Interviewer: What surface does the binder cover? The target is dephospho-CoA kinase from Lactobacillaceae: MTVILGLTGGIASGKSTVSRYLNEFGFPVVDADIIAREVVEPGTIGLQQIIATFSEAVLKADGHLNRQYLGRIVFGQSKELAKLTKITAPLIRETITKRLQLLKEKKASLIVLDVPLMFETGYDKLTDVTLLVEIPKELQLQRLMRRDQLTYTAALARINTQWPLAKKRALADVVIDNSGTVAQTKQQMLDFLKQNHFV

The starting nanobody, numbered sequentially rather than by an antibody scheme, is: QVQLQESGGGLVQAGGSLRLSCAASGSIENIRRQGWYRQAPGKQRELLASITRKGLVYYADSVKDRFTISRDNAKNTVYLQINSLKPEDTAVYYCNSRGRDESGYGLEYWGQGTQVTVSS

In silico complex, binder last:
């Protein structure tokens, strides 16, 4: 029986540490961020629809989507962001669904569905179990400030645009603490895998 | 609305075992996870074990070698087998159910609790 494990975490939580560790065991990872990039690559219907909506000005000279330029168009502009989301969300959902089905047909024991905004988008409904990678808010602020070279106020504003960790924790089935060492994070994940006979 | 009814508690000597049961009734279709908590006098309620609808389990470190959670889907009942009981395990044991409604808000339900008393 195939289990779909939903992996999520707040901004700067270090979710990728857990995702990579799961992949090292040989569990396939369906990564929503990677798929979001793929559905708008040259030659896709997604890119064609973005061009039809936002003009060819969104393209780089090599034909790839100018993500930085499009980001400036839609960031802080709710109507423009809604136009972009209307194009990309169905394509992303379709691709995720097809890949999950293909992996089930290959009889994978565990499939990792990696979605940063899993609860906000409702992708948890596709999963059998959800894991939240969590760190304390103060550590989250520090890591985000360092990573993105943001002031405290700017980093706090970014964190506050997502659902609060308490709300996510209430919805998650398992919480992985990533405030300590990488080894401590990996051990928590390994314990879950052993308890459920995946390893 | 979900109703949870615990049973199986009681008085037991140290080293003994009990099997706690939690029967769920009502609108159970939105329940994703069920679990067992305990609360000793003067202490905070602590999670012991949980189980998802597909049978995936989690155990707190304090009990992972002594307690086993399981479910019977036909009876909508979750069990906690508690072995090698110590006087420190004396507490009220609570069944909990969690899920998500159609609007996306979290749902949480508690049973009334069943007393487990372990004599030395």
């Amino acid at each position: 029986m195939t289990v779909i494990l939903g992996l999520t975490g707040g901004i700067a939580s270090g979710k990728s540490t857990v995702s990579r560790y799961l992949n090292e065991f040989g569990f396939p990872v369906v990564d929503a961020d990677i798929i979001a990039r793929e559905v708008v690559e040259p030659g896709t219907i997604g890119l064609q629809q973005i061009i039809a909506t936002f003009s060819e000005a969104v393209l780089k000279a090599d034909g790839h989507l100018n993500r930085q330029y499009l980001g400036r168009i839609v960031f802080g502009q709710s109507k423009e962001l809604a136009k972009l989301t209307k194009i990309t969300a169905p394509l992303i959902r379709e691709t995720i669904t097809k890949r999950l089905q293909l992996l089930k047909e290959k009889k994978a024991s565990l499939i990792v569905l990696d979605v940063p905004l899993m609860f906000e988008t409702g992708y948890d409904k596709l999963t059998d179990v959800t894991l939240l990678v969590e760190i304390p808010k103060e550590l989250q602020l520090q890591r985000l400030m360092r990573r993105d070279q943001l002031t405290y106020t700017a980093a706090l504003a970014r964190i506050n645009t997502q659902w609060p960790l308490a709300k996510k924790r209430a919805l998650a089935d398992v919480v992985i603490d990533n405030s300590g060492t990488v080894a401590q994070t990996k051990q928590q994940m390994l314990d879950f895998l052993k308890q459920n006979h995946f390893v | 609305q979900v109703q949870l009814q615990e049973s199986g508690g009681g008085l037991v000597q140290a080293g003994g075992s009990l099997r706690l049961s939690c029967a769920a009734s009502g609108s159970i279709e939105n329940i994703r996870r069920q679990g067992w908590y305990r609360q000793a006098p003067g202490k905070q309620r602590e999670l012991l074990a949980s189980i998802t609808r597909k049978g995936l389990v989690y155990y707190a470190d304090s009990v992972k070698d002594r307690f086993t959670i399981s479910r019977d889907n036909a009876k909508n009942t979750v069990y906690l087998q508690i072995n090698s009981l110590k006087p420190e395990d004396t507490a009220v044991y609570y069944c909990n159910s969690r899920g998500r409604d159609e609007s996306g808000y979290g749902l949480e339900y508690w049973g009334q609790g069943t007393q487990v008393t372990v004599s030395s």

Designer: It covers neighbouring strands, their acidic flanking loops and nearby helices, including the C-terminal one. All structures and binding changes here are computed, and none is confirmed by measurement.

Interviewer: The first trial changes the binder's arginine 33 to tryptophan in CDR1 and valine 57 to threonine in CDR2. On the target, Arg33 salt-bridges Asp173 and hydrogen-bonds to the Ala172 backbone, while Val57 touches Gln195 and Asn196. Can I order this without losing binding?

Designer: No, predicted binding drops sharply. No reliable pose emerges, so neither edit can be singled out.

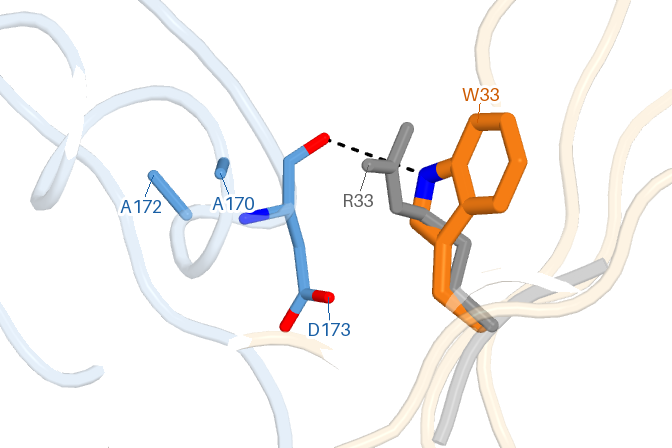
Arginine 33 to tryptophan near target Ala172 and Asp173, with the old side chain gray, the new one orange and target residues blue. In every panel, a dashed line is a polar contact in that particular model; the description keeps to bonds found in a majority of the models.

Interviewer: Take arginine 32 to lysine, glycine 55 to histidine and leucine 56 to glutamine. Arg32 bonds to the target's Thr127 and Asp173, Gly55 grazes Asn196, and Leu56 rests on Val3, Val129, Asn196 and Phe198. An improvement?

Designer: No, a large predicted step backward, with no settled pose. Lysine keeps the charge but offers fewer hydrogen bonds, and glutamine may suit that greasy patch poorly.

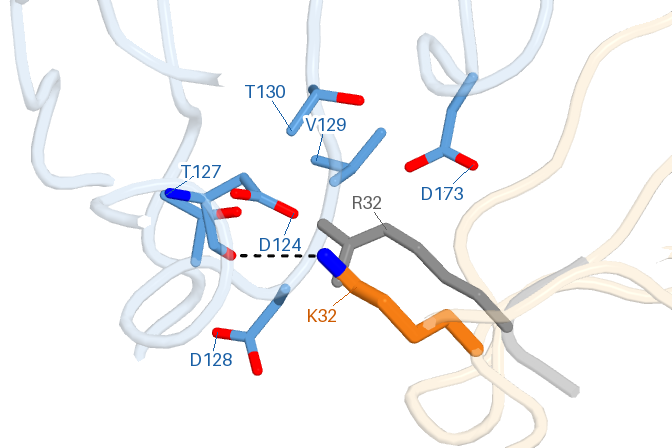
Arginine 32 to lysine near target Thr127 and Asp173.

Interviewer: Should arginine 33 to leucine with leucine 56 to asparagine, altering those same Asp173 and greasy-patch contacts, bind worse?

Designer: Yes, far worse in the prediction, and the pose is uncertain. Losing either the salt bridge or the hydrophobic packing could contribute.

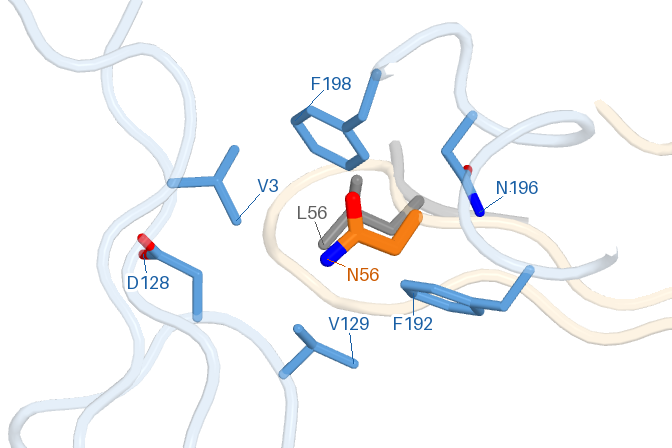
Leucine 56 to asparagine, overlaid on the earlier pose, near target Val3, Val129 and Phe198.

Interviewer: In CDR3, consider arginine 98 to glutamine, arginine 100 to leucine and glycine 104 to aspartate. Arg98 brushes the target's Ala170, Arg100 engages Phe119, Asp124 and Leu171, and Gly104 has no steady partner. Is binding favoured?

Designer: It is strongly disfavoured in the model. Gln98 reaches Leu171, but Leu100 only grazes Lys125, and Arg32 lets go of Thr127. Losing the Asp124 salt bridge plausibly contributes.

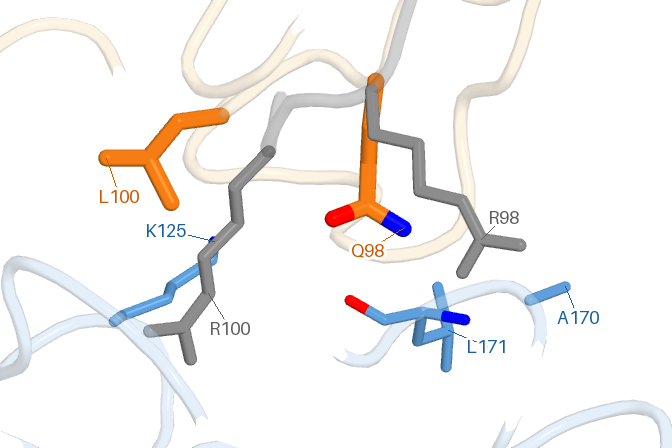
Arginine 100 to leucine and arginine 98 to glutamine in the new pose, near target Lys125, Ala170 and Leu171.

Interviewer: Would threonine 52 to serine, valine 57 to proline and tyrosine 58 to leucine help or hurt? Thr52 skims the target's Asp128 and Val129, Tyr58 skims Gln195, and Val57 makes a backbone bond to Asn196.

Designer: They are predicted to hurt. The pose shifts, and Leu58 meets Val129, Phe192 and Asn196 while Leu56 leaves Asn196 and Phe198. The backbone bond disappears, perhaps because proline has no amide hydrogen.

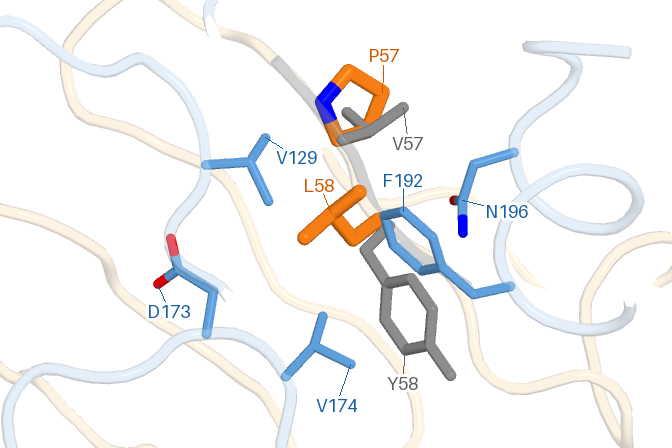
Tyrosine 58 to leucine and valine 57 to proline in the new pose, near target Val129, Phe192 and Asn196.

Interviewer: Can I safely order arginine 32 to glutamine with threonine 52 to glutamine? Arg32 holds Thr127 and Asp173, whereas Thr52 hardly reaches the target.

Designer: No, binding likely falls steeply. Gln52 gains a hydrogen bond to Asp173, but Gln32 has no stable contact. A neutral bond probably cannot replace the charged one.

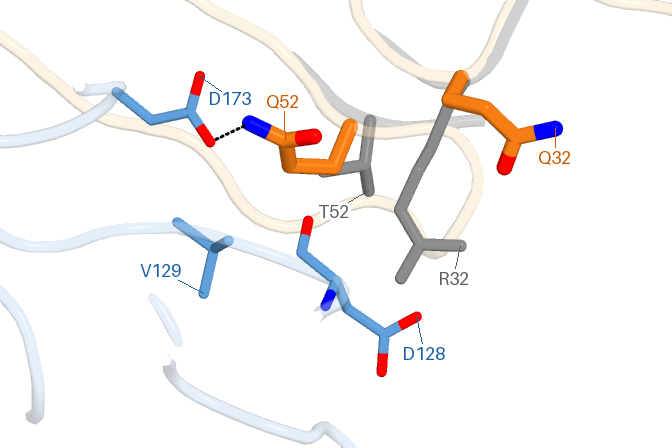
Arginine 32 and threonine 52 to glutamine in the new pose, near target Asp128, Val129 and Asp173.

Interviewer: Is tyrosine 58 to glutamine with tyrosine 105 to aspartate an improvement? Tyr58 only brushes Gln195, and Tyr105 has no regular partner.

Designer: Yes, a predicted improvement, and this becomes the working design. Gln58 lies against the target's Val174, and Arg100 adds packing on Phe119, though Val57 leaves Gln195. The slimmer glutamine may fit better, but Asp105 could matter despite making no steady contact.

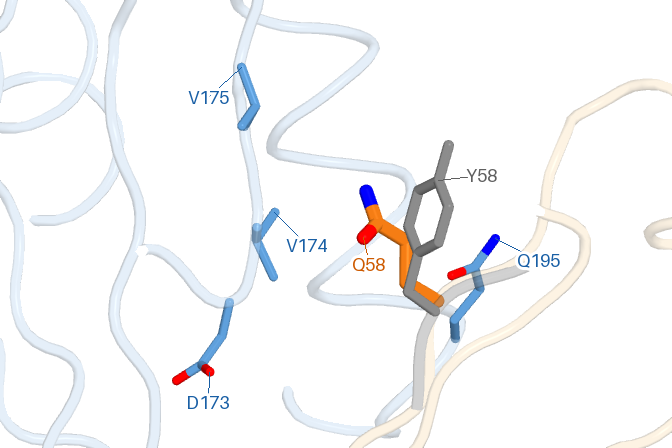
Tyrosine 58 to glutamine near target Val174 and Gln195.

Interviewer: Should arginine 32 to aspartate, arginine 33 to serine and arginine 98 to proline bind worse? Arg32 and Arg33 pair with Asp173, and Arg98 now bonds to the Ala170 backbone.

Designer: Yes, much worse by prediction, without a dependable pose. Stripping positive charge and putting aspartate beside an acidic surface probably causes repulsion.

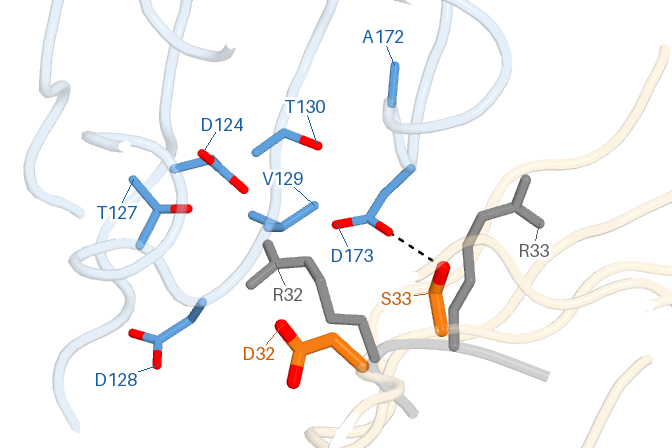
Arginine 32 to aspartate and arginine 33 to serine near target Asp124, Thr127 and Asp173.

Interviewer: Comment on arginine 33 to tryptophan, leucine 56 to isoleucine and glycine 106 to alanine. Arg33 pairs with Asp173, Leu56 covers the greasy patch, and Gly106 grazes Leu171.

Designer: The model favours them, and all three join the working design. Trp33 packs against Asp173 and bonds to its backbone, Ile56 adds Phe192, and Ala106 rests on Leu171. Closer packing seems to outweigh the lost salt bridge, though the credit is shared. Tryptophan can evidently be accommodated, which casts suspicion on the first trial's Thr57.

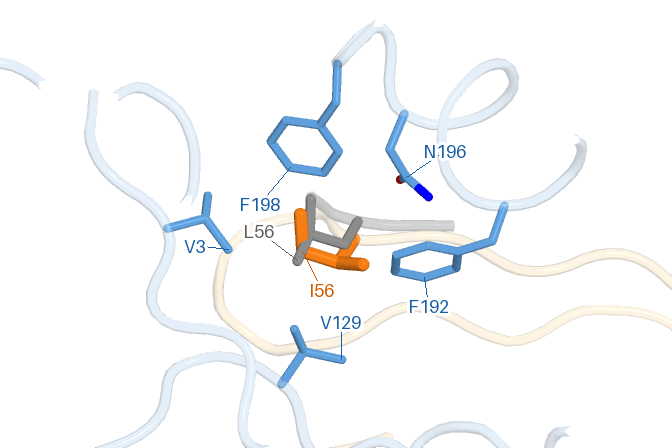
Leucine 56 to isoleucine near target Val3, Val129, Phe192 and Phe198.

Interviewer: Would arginine 32 to asparagine with arginine 98 to serine help or hurt? Arg32 still holds Thr127 and Asp173, while Arg98 only skims the region around Ala170.

Designer: Hurt, badly, says the prediction, and no convincing pose forms. Short, neutral asparagine probably cannot do Arg32's job.

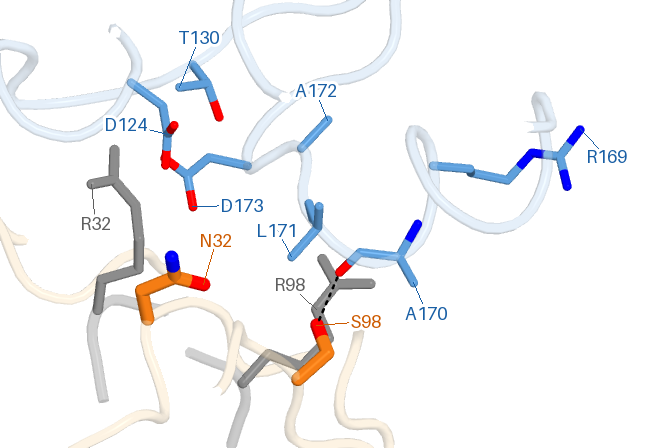
Arginine 32 to asparagine and arginine 98 to serine near target Ala170 and Asp173.

Interviewer: Can I order lysine 54 to valine with serine 103 to glutamate without losing binding? Lys54 salt-bridges the target's Asp128, and Ser103 has no steady contact.

Designer: Yes, predicted binding holds steady, though the working design stays unchanged. Val54 still packs against Asp128, and Glu103 finds no partner. That salt bridge appears dispensable.

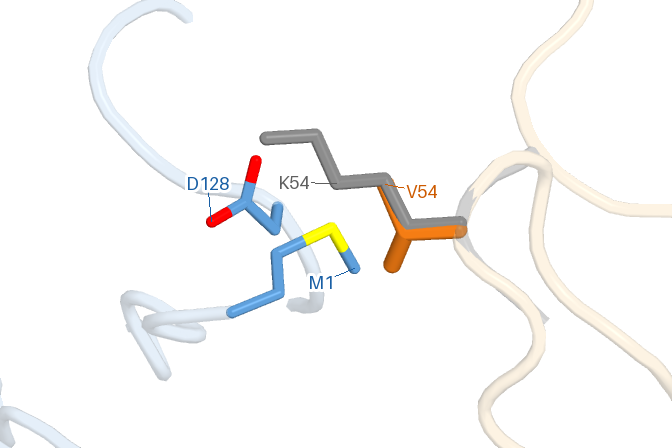
Lysine 54 to valine near target Met1 and Asp128.

Interviewer: Is valine 57 to threonine with alanine 106 to tyrosine an improvement? Val57 touches Gln195 and Asn196, and Ala106 touches Leu171.

Designer: No, a big step backward in the model. Thr57 adds hydrogen bonds to Gln195 and Asn196, and Tyr106 moves to Ala170. The contacts don't readily explain the drop, although tyrosine may be too bulky.

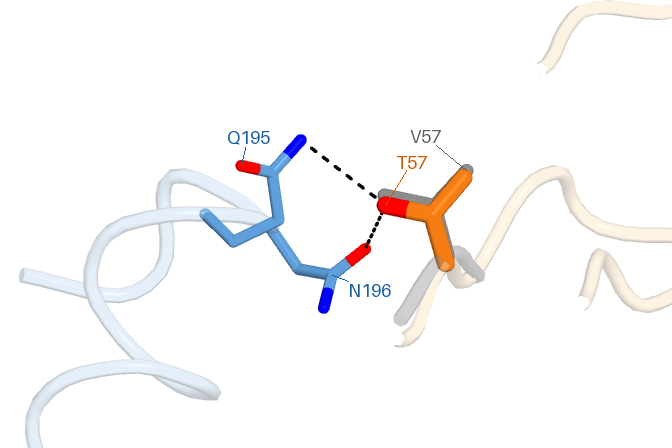
Valine 57 to threonine near target Gln195 and Asn196.

Interviewer: Should arginine 32 to glutamine with threonine 52 to leucine bind worse? Arg32 grips Thr127 and Asp173, and Thr52 now lies on Val129 and Asp173.

Designer: Yes, it is expected to be far worse. Leu52 keeps those partners while Gln32 again loses contact, which points toward the missing arginine.

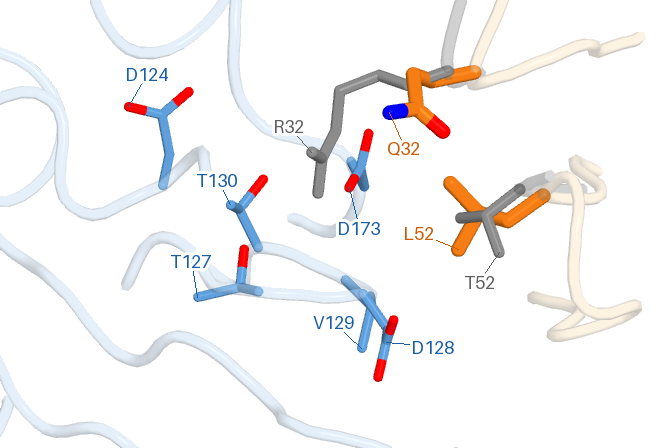
Arginine 32 to glutamine and threonine 52 to leucine near target Thr127, Val129 and Asp173.

Interviewer: Does valine 57 to threonine with glutamine 58 to isoleucine favour binding? Val57 meets Gln195 and Asn196, and Gln58 meets Val174.

Designer: It heavily disfavours predicted binding. Ile58 keeps Val174 and Thr57 gains hydrogen bonds, but the binder's Lys64 loses a salt bridge to Asp191, and Ala106 leaves Leu171. Thr57 keeps appearing in poor designs, though never alone. Its new bonds may not repay the cost of shedding water.

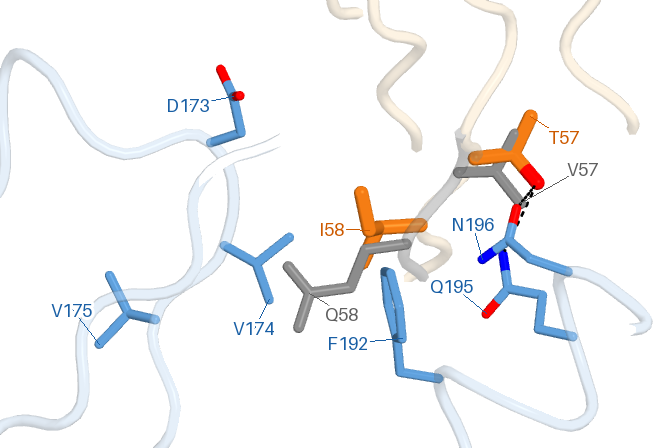
Valine 57 to threonine and glutamine 58 to isoleucine near target Val174, Gln195 and Asn196.

Interviewer: Would isoleucine 56 to aspartate with arginine 100 to valine help or hurt? Ile56 fills the greasy patch, and Arg100 engages Phe119, Asp124 and Leu171.

Designer: The prediction is that they hurt severely, leaving no trustworthy pose. Burying a charge and removing a salt bridge could each be costly.

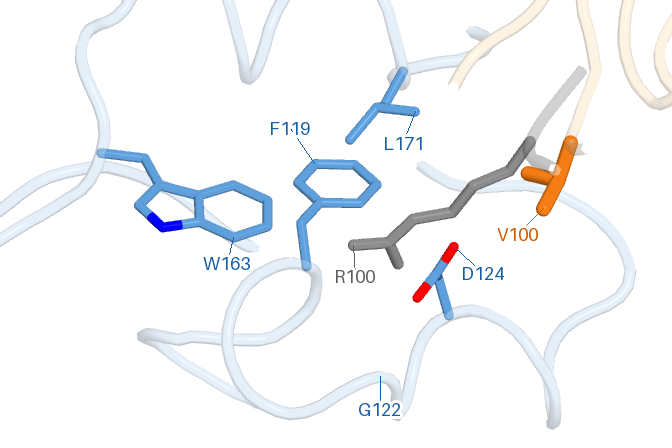
Arginine 100 to valine, overlaid on the earlier pose, near target Phe119, Asp124 and Leu171.

Interviewer: Can I safely order arginine 32 to leucine with isoleucine 56 to valine, altering the Thr127 and Asp173 bonds and that same patch?

Designer: No, binding likely plunges. Leu32 loses contact, Val56 reaches only Val129 and Phe192, and CDR3 loosens. Leucine cannot make arginine's bonds, and valine seems too short.

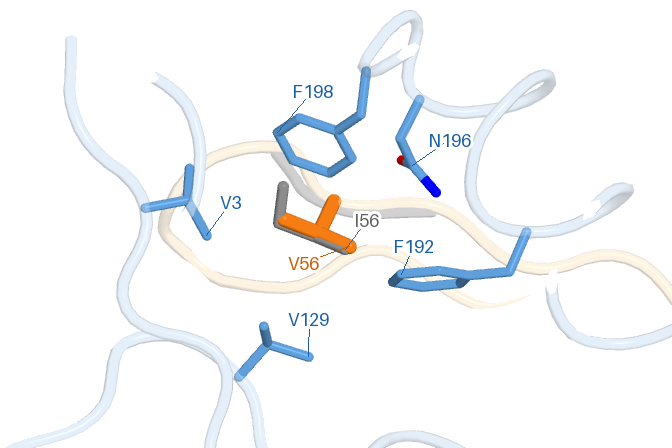
Isoleucine 56 to valine near target Val3, Val129, Phe192 and Phe198.

Interviewer: Is threonine 52 to serine, lysine 54 to arginine and isoleucine 56 to lysine an improvement? They currently touch Val129 and Asp173, Asp128, and the greasy patch, respectively.

Designer: No, a major predicted setback, with the pose unresolved. Lysine's charge among hydrophobic residues is the likeliest cause.

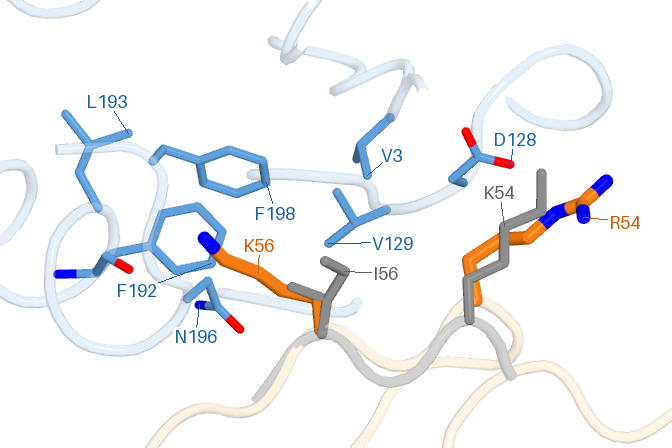
Isoleucine 56 to lysine and lysine 54 to arginine, overlaid on the earlier pose, near target Asp128, Val129 and Phe198.

Interviewer: Should glutamate 29 to serine with threonine 52 to valine bind worse? Glu29 has no steady partner, and Thr52 lies on Val129 and Asp173.

Designer: No, it is predicted to bind better, and both edits are kept. Val52 retains those contacts, Arg32 adds packing on Asp173, and the binder's Arg53 engages Thr127 and Asp128. A methyl replacing the hydroxyl may suit Val129, while removing glutamate may ease repulsion from this acidic face.

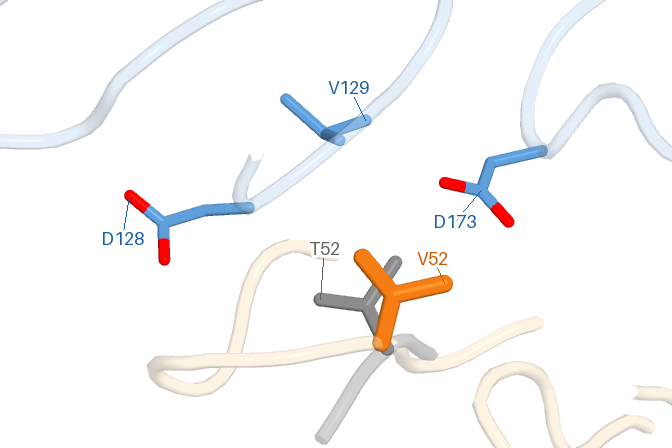
Threonine 52 to valine near target Asp128, Val129 and Asp173.

Interviewer: Which design is best overall?

Designer: That one, predicted to bind far better than the start, with a confidently modelled interface. It carries Ser29, Trp33, Val52, Ile56, Gln58, Asp105 and Ala106: QVQLQESGGGLVQAGGSLRLSCAASGSISNIRWQGWYRQAPGKQRELLASIVRKGIVQYADSVKDRFTISRDNAKNTVYLQINSLKPEDTAVYYCNSRGRDESGDALEYWGQGTQVTVSS

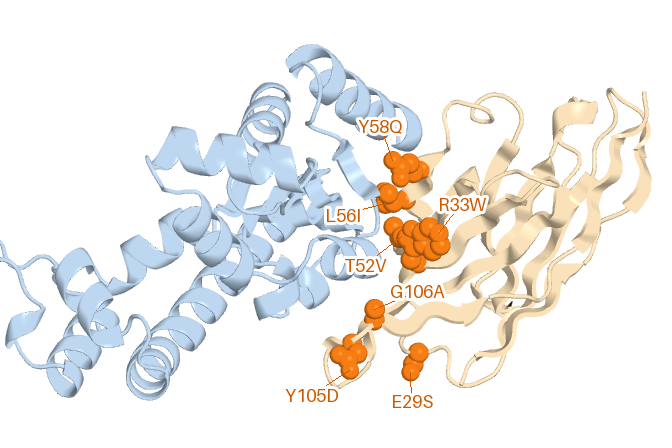
The final complex, with the target pale blue, the binder pale orange and the changed side chains as orange spheres.

Interviewer: What does this target want from a binder?

Designer: The predictions favour arginine at binder position 32 for the target's Thr127 and Asp173, and at 100 for Asp124 and the Phe119 backbone. Position 56 wants a hydrophobic side chain long enough to span Val3, Val129, Phe192 and Phe198, as isoleucine does. Around these, they favour Trp33 against Asp173, Val52 against Val129, Gln58 against Val174 and a small Ala106 against Leu171, with Val57 keeping its backbone bond to Asn196. Position 54 looks tolerant.

Since edits always come in groups, these assignments are inferences. The predictions argue against replacing Arg32 or Arg100, putting polar or charged residues at 56, and using threonine or proline at 57.